The target is a SnoaL-like polyketide cyclase from Actinoplanes.

Target sequence: MDATEIARAWFAMCRTGDEQRLADLVTDDFVAHGPGGSGDRAAFTTWLRWYPAAFADQQPVVEDVIGSGDKVVVRYTIRSTYRGGYLDLPPGGQSVRETGIIIFRLAGEKVAESWFEGNDLEVARQIGGRIIPA

Starting nanobody, numbered sequentially along the chain: EVQVVESGGGLVQPGGSLRLSCAASGFTESLSYFAWGWYRQAPGNQHERVAIITSGGSTYYPDSVKGRFTISRDNAKNTGYLQMNSLKSEDTAVYYCATIAPSGRFSLRYYWGQGTQVTVSS

This is the structural model for those sequences.
């Protein structure tokens, strides 16, 4: 499975929240890393169930895919509709534009690790959040 | 302030049972999309996850406790539980509860309790 197919499968999984798609795509010992912390495959299913419920009608665009050794780097944009459930911000039906970079480490045909960085503060602003200095 | 507090630990004989509780308070958001996890640490060892229940209700256990431990949750009470049966001396540890929140994109945030001691000794 080439790097572009991995990226498409990843975002199809995220859009649907489908745990079978997760099981097909990642190893049993999969770990996801992000700014808020890390979780194994079982813990990650909690995020997976939440994400499409909070951000519906996801339209991903893969902007770049870079493969080197056992790593795949994906730069992406996702447009979606906010349905509530993030940062205690009420559902306003806002159009959301998310951008980010994910690095995947492959083990054979499957993803064994992921690292995510993205525009979480800008997403928070789009759904009505404000940053207030302490 | 967000708090996660364990209770129900204690001293028990081999073969006995304990039920641990984990109460979450001070969250401004619904915990319906959180997972609950129970972890333990014996002296000289790293943390071991002994149970997780996902927001969808699926449960996972390592082989060391499978069939003996049961995790459950009560979303109305913001409480998680660990029923521990057929306890063995090897189960002696400090047990920690965590609530596990979706945190932004592709990530999770853990909220830990301070731990409760479980001692299995004849």
């Amino acid at each position: 499975m080439d790097a572009t197919e991995i990226a498409r499968a990843w975002f199809a999984m995220c859009r649907t929240g489908d745990e079978q798609r997760l099981a097909d795509l990642v190893t049993d010992d999969f770990v996801a890393h992000g700014p808020g912390g890390s979780g194994d495959r079982a813990a990650f299913t909690t995020w997976l169930r939440w994400y499409p419920a909070a951000f519906a009608d996801q339209q991903p665009v893969v902007e770049d895919v870079i493969g080197s050794g056992d790593k795949v780097v994906v730069r992406y944009t996702i447009r979606s509709t906010y349905r509530g459930g993030y940062l205690d911000l009420p559902p306003g039906g806002q159009s959301v534009r998310e951008t980010g970079i994910i690095i995947f480490r492959l083990a054979g045909e499957k993803v064994a690790e992921s690292w995510f960085e993205g525009n979480d503060l800008e997403v928070a602003r789009q759904i009505g959040g404000r940053i207030i200095p302490a | 302030e967000v708090q996660v507090v364990e209770s129900g630990g204690g001293l028990v004989q081999p073969g006995g049972s304990l039920r641990l509780s984990c109460a979450a308070s001070g969250f401004t958001e619904s915990l319906s999309y959180f997972a609950w996890g129970w972890y333990r640490q014996a002296p000289g060892n790293q943390h071991e996850r002994v149970a997780i229940i996902t927001s969808g209700g699926s449960t996972y256990y390592p082989d060391s406790v499978k069939g003996r431990f049961t995790i459950s949750r009560d979303n109305a009470k913001n409480t998680g539980y660990l029923q521990m049966n057929s306890l063995k001396s090897e189960d002696t540890a400090v047990y920690y509860c965590a609530t596990i929140a979706p945190s932004g994109r592709f990530s999770l945030r853990y909220y830990w309790g301070q731990g409760t001691q479980v001692t299995v000794s004849s």

All structures and binding outcomes here are computed predictions, not measurements.

## Ser55Arg

Ser55Arg, in the binder's CDR2 loop, is predicted to be very harmful. Serine has a backbone hydrogen bond to target Thr46, whereas the arginine mutant cannot be placed reliably on the target. A long, positive side chain may sit badly near target Arg49.

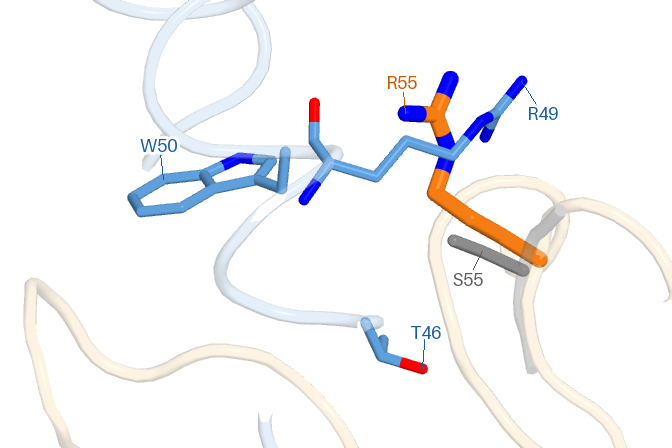
Ser55Arg overlaid on the earlier pose, with the old side chain gray, the new one orange, and target Thr46, Arg49 and Trp50 blue. These views use one predicted model apiece and draw its polar contacts as dashes; the text goes by what most predictions agree on, which may be fewer bonds.

## Leu108Gln

Leu108Gln, in CDR3, ranks far lower than the starting design. Leucine rests against target Ala43 and forms a backbone-to-backbone hydrogen bond with Gly37. With glutamine, no convincing complex emerges, suggesting that this spot needs a nonpolar side chain.

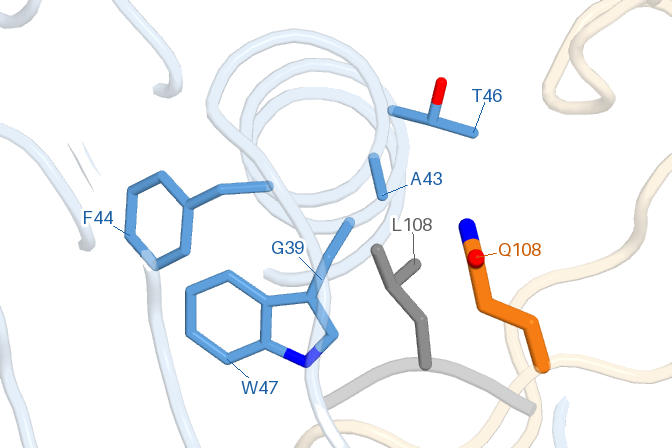
Leu108Gln beside target Gly39, Ala43, Phe44 and Trp47.

## Ser55Asn

Ser55Asn is predicted to be harmless but no improvement, so the starting design stays. Asparagine hydrogen-bonds to the backbone of target Thr46 and lies against Thr46 and Arg49. A compact, neutral polar residue apparently does serine's job.

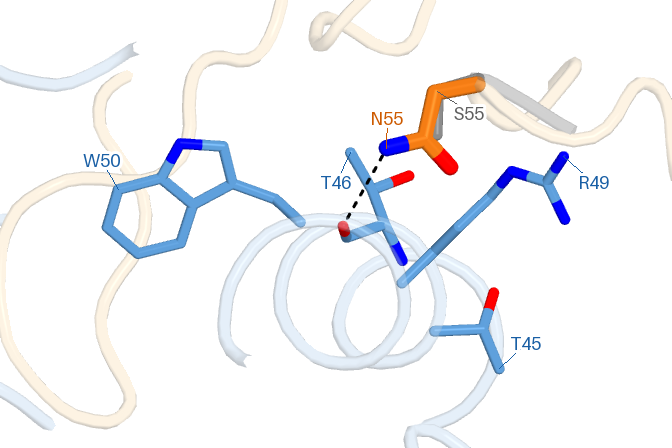
Ser55Asn with target Thr45, Thr46, Arg49 and Trp50.

## Arg105Leu

With Arg105Leu in CDR3, computed binding goes up, and this mutant becomes the running best. Arginine forms salt bridges with target Glu98 and Asp120 and touches Tyr51 and Phe116. Leucine gives up the bridges but fits against Glu98, Phe116 and Asp120, with a backbone hydrogen bond to Asp120. Burying a charge means stripping away its water, and these salt bridges may not repay that cost.

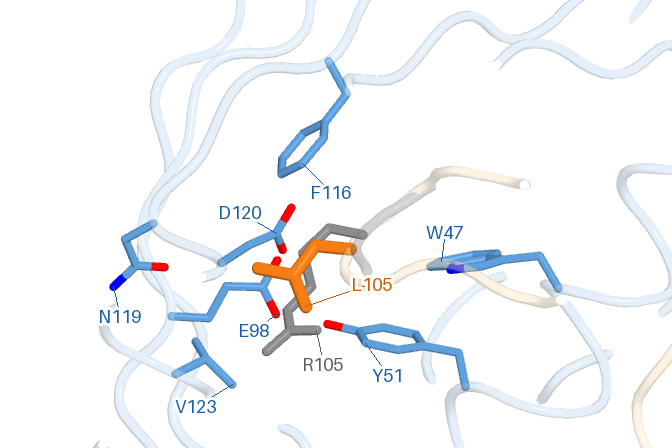
Arg105Leu among target Tyr51, Glu98, Phe116 and Asp120.

## Ser107Leu

The CDR3 mutant Ser107Leu is expected to be a much weaker binder than the running best. Serine nestles against target Gly34 and hydrogen-bonds to the backbone of Gly36 and Gly37, while leucine only grazes Gly36 and Trp47. Binder Leu108 and Tyr110 also lose their hydrogen bonds to the target backbone, as though the extra bulk pries this stretch away.

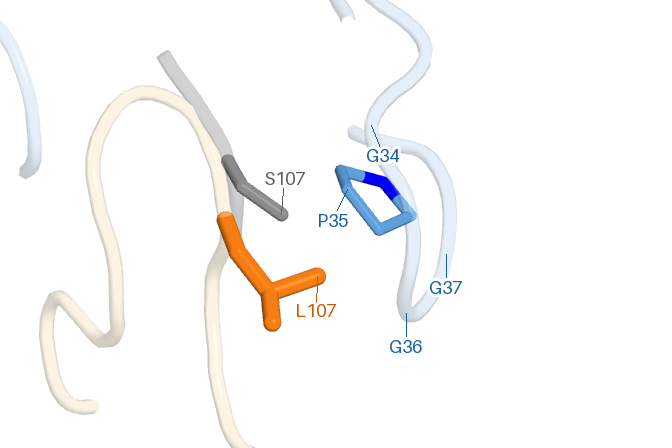
Ser107Leu along target Gly34, Pro35, Gly36 and Gly37.

## Glu29Ser and Leu105Arg

Pairing Glu29Ser in CDR1 with Leu105Arg gives a mutant that ranks lower. Ser29 gains a hydrogen bond to target Asp88, which glutamate hardly reaches, and Arg105 restores the salt bridges to target Glu98 and Asp120. Given the earlier comparison at position 105, arginine is the likely liability. The serine's own effect is unresolved.

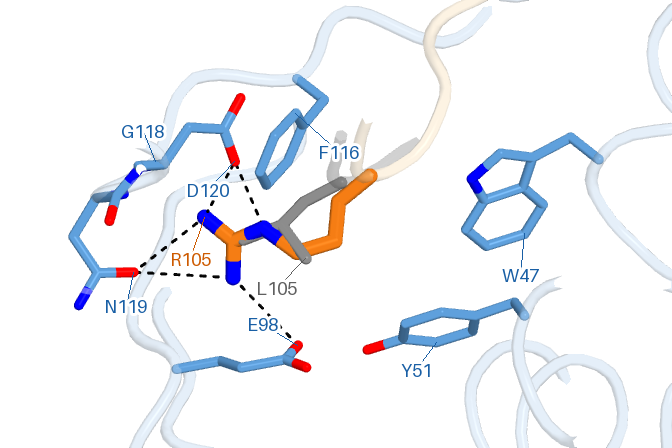
Leu105Arg with target Tyr51, Glu98, Asn119 and Asp120.

## Leu105Arg and Tyr110Phe

When Leu105Arg comes with Tyr110Phe, computed binding goes down sharply. Arginine now makes a salt bridge to target Asp120 but not Glu98. Phe110 lies against target Ser38 and Gly39 but lacks the hydroxyl to bond with the Ser38 backbone. Losing that bond may add to the arginine's cost, though Tyr110Phe is not tested alone.

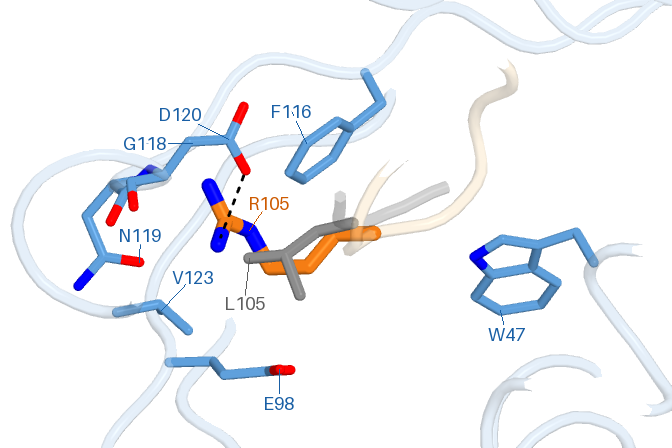
Leu105Arg near target Glu98, Phe116, Asn119 and Asp120.

## Tyr33Trp and Ser107Ile

Tyr33Trp in CDR1 and Ser107Ile are together predicted to be harmful. Tryptophan keeps tyrosine's contacts with target Arg49, Trp50 and Ala53. Isoleucine reaches target Pro35, Phe116 and Asp120, but serine's hydrogen bonds disappear, as does the one from binder Leu108 to target Gly37. The new packing may be a poor trade for those bonds.

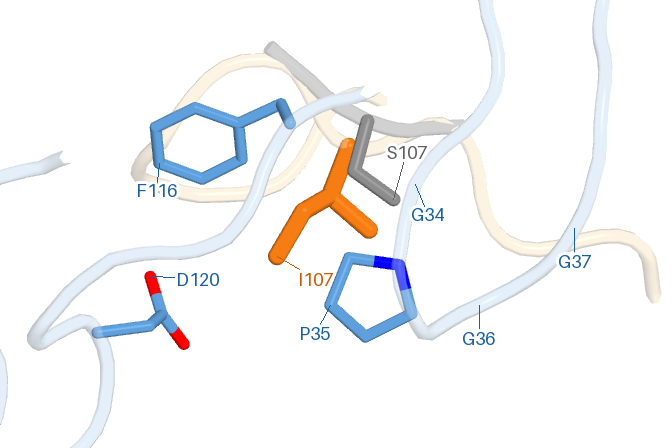
Ser107Ile with target Pro35, Gly37, Phe116 and Asp120.

## Tyr33Met and Ile52Val

The mutant carrying Tyr33Met and the CDR2 swap Ile52Val ranks lower. Methionine holds on to target Trp50 but loses Arg49 and Ala53, and the shorter valine keeps target Ala42 but loses Ala43. Both swaps thin the packing against the target helix, so either could be responsible.

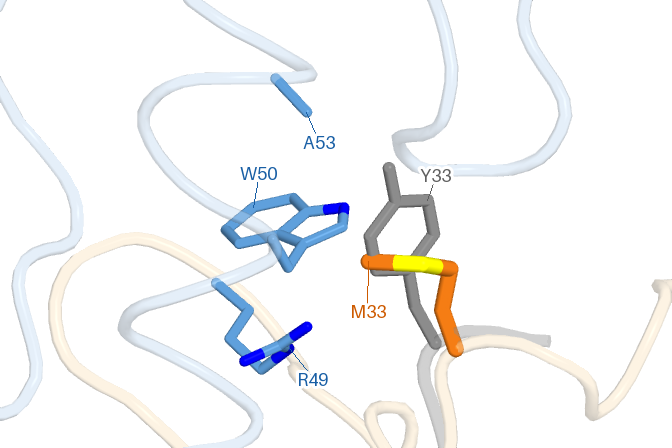
Tyr33Met facing target Arg49, Trp50 and Ala53.

## Ile52Glu and Arg109His

Ile52Glu with Arg109His is expected to give a far weaker binder, and no dependable pose is found. Ile52 normally covers target Ala42 and Ala43, while Arg109 in CDR3 only brushes target Gly36. A negative charge on that nonpolar patch, near target Asp40, is a plausible cause, but the swaps are not separated.

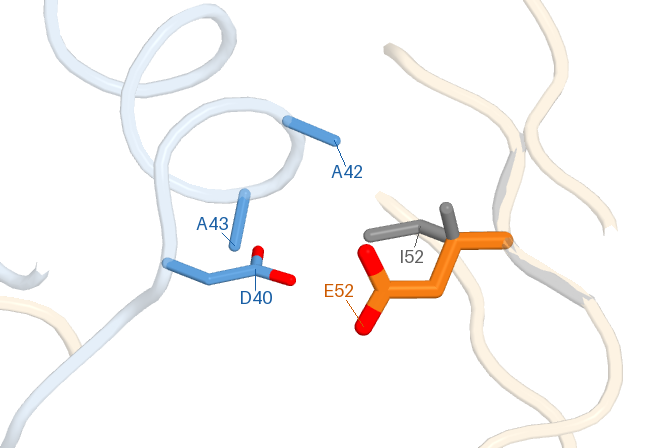
Ile52Glu overlaid on the earlier pose, with target Asp40, Ala42 and Ala43.

## Tyr33Asp and Ser107Phe

With Tyr33Asp and Ser107Phe, computed binding goes down steeply. Aspartate makes only glancing contact with target Thr46 and Trp50, in place of the ring's broad packing. Phenylalanine spreads over target Gly34 through Gly36, Phe116 and Asp120, but cannot supply serine's hydrogen bonds. Either loss could matter.

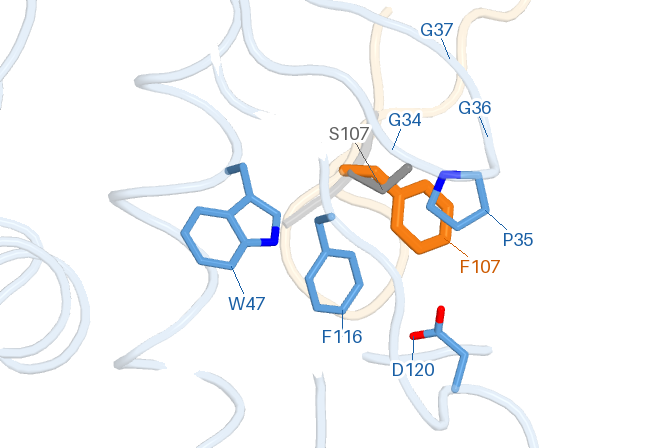
Ser107Phe with target Gly34, Pro35, Gly36, Phe116 and Asp120.

## Tyr33Phe

Tyr33Phe alone is predicted to be harmless, ranking about level with the running best, which keeps its tyrosine. Phenylalanine meets the same target residues, Arg49, Trp50 and Ala53. The ring seems to do the work here, with little help from the hydroxyl.

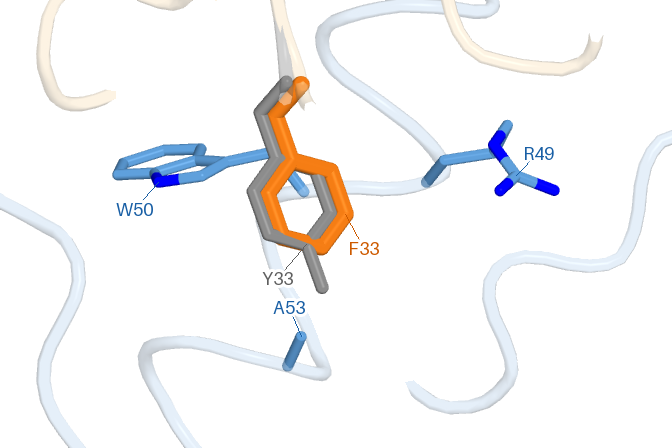
Tyr33Phe beside target Arg49, Trp50 and Ala53.

## Leu31Ser and Ser103Tyr

Leu31Ser in CDR1 plus Ser103Tyr in CDR3 is predicted to be helpful, and both swaps join Leu105 in the running best. Neither residue at position 31 makes lasting contact with the target. Ser103 skims target Gly36, whereas tyrosine settles against Pro35 and Gly36, and binder Gly104 gains a backbone hydrogen bond to target Tyr86. Aromatic rings pack well on proline and glycine, which could explain the gain, although Ser31 may contribute indirectly.

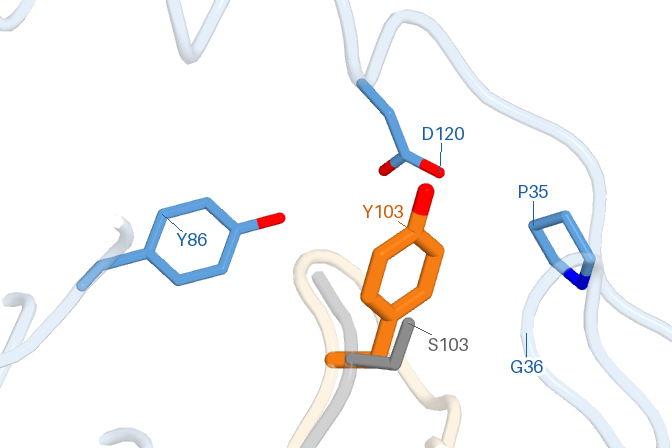
Ser103Tyr with target Pro35, Gly36 and Tyr86.

## Ile52Pro and Ser55Asp

The double CDR2 mutant with Ile52Pro and Ser55Asp ranks far lower. Proline loses isoleucine's hold on target Ala42 and Ala43, and Asp55 trades contact with target Thr46 for a backbone hydrogen bond to target Arg49. The binder's own Arg49, in the framework, loses its salt bridge to target Asp40, and binder Tyr60 leaves target Ala42. Such scattered changes suggest that CDR2 has shifted.

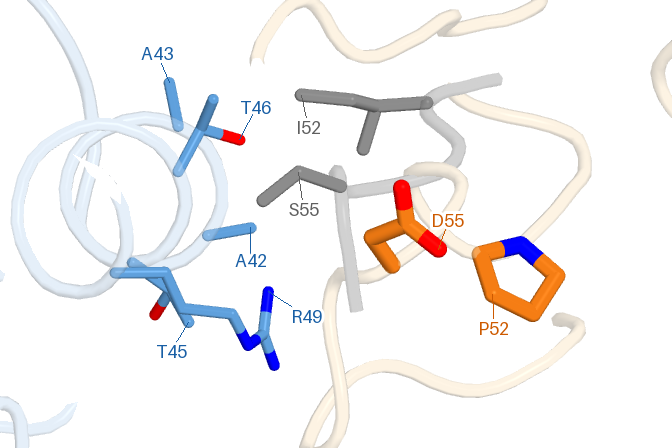
Ile52Pro and Ser55Asp along target Ala42, Ala43, Thr46 and Arg49.

## Tyr33Leu and Pro102Ile

Combining Tyr33Leu with Pro102Ile in CDR3 is predicted to be very harmful. Both original residues touch target Trp50, and the proline also meets Trp47. Their rings may suit this aromatic surface, but the mutant has no trustworthy pose to show which swap matters.

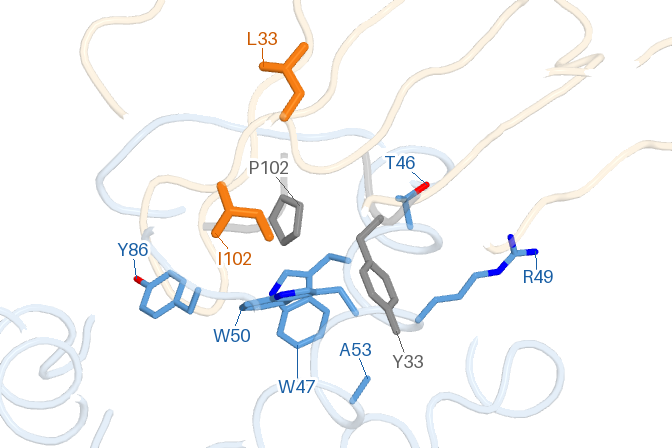
Tyr33Leu and Pro102Ile around target Trp47, Arg49, Trp50 and Ala53.

## Ser107Gly

Ser107Gly sends computed binding down. Glycine scarcely reaches target Trp47 and loses serine's contact with Gly34 and its hydrogen bonds to Gly36 and Gly37. Since shrinking the residue hurts as well as enlarging it, the hydroxyl probably matters along with the size.

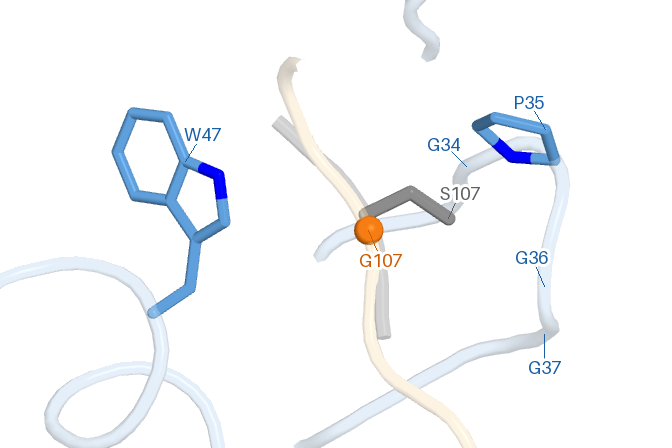
Ser107Gly with target Gly34, Gly36, Gly37 and Trp47.

## Phe106Gly

The CDR3 mutant Phe106Gly is expected to be a stronger binder and becomes the running best. Phenylalanine lies among target Trp10, Cys14, Trp47, Tyr76, Ile102 and Phe116, while glycine merely brushes Phe44, Trp47 and Phe116. Those losses do not explain the gain.

Elsewhere, binder Leu105 picks up a backbone hydrogen bond to target Trp47 and contact with Phe55, and binder Ile100 reaches target Ala43. Removing the ring may let the loop seat itself better.

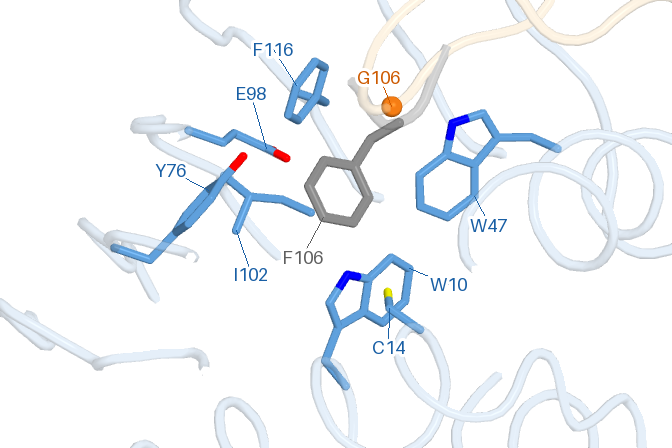
Phe106Gly among target Trp10, Cys14, Trp47, Tyr76 and Phe116.

## What this target wants

The best design overall carries Leu31Ser, Ser103Tyr, Arg105Leu and Phe106Gly, and ranks far higher than the start.

Final sequence: EVQVVESGGGLVQPGGSLRLSCAASGFTESSSYFAWGWYRQAPGNQHERVAIITSGGSTYYPDSVKGRFTISRDNAKNTGYLQMNSLKSEDTAVYYCATIAPYGLGSLRYYWGQGTQVTVSS

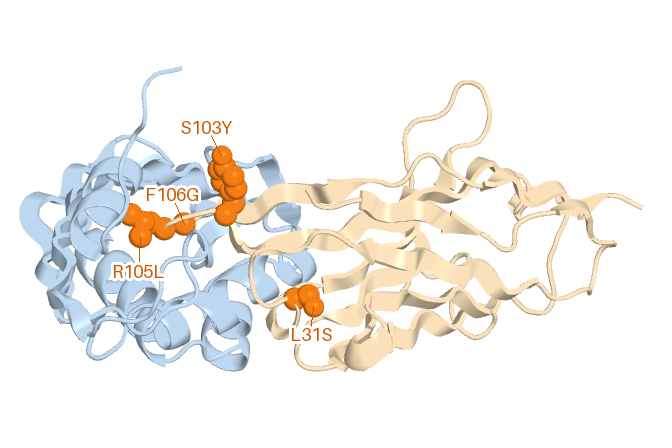
The final complex, with the target pale blue, the binder pale orange and the changed side chains as orange spheres.

The predictions favor a CDR3 that follows the target's backbone from Gly34 to Ser38. In the binder, that means a small hydrogen-bonding serine at 107, a nonpolar leucine at 108 and probably tyrosine's hydroxyl at 110. They prefer leucine to arginine at 105, despite the acidic target residues nearby, and glycine to phenylalanine at 106. Tyrosine at 103, over target Pro35, is favored at least alongside binder Ser31.

Against the target helix spanning Ala42 to Ala53, the models accept tyrosine or phenylalanine at binder position 33 and serine or asparagine at 55. They also favor keeping binder Ile52 and Pro102, though that evidence comes from paired swaps. The best design retains the salt bridge from binder Arg49 to target Asp40.

The predictions argue against arginine at binder position 55, glutamine at 108 and every tested replacement for Ser107, and less directly against a negative charge or proline at 52. They appear to reward a closely seated loop with its hydrogen bonds intact more than added bulk.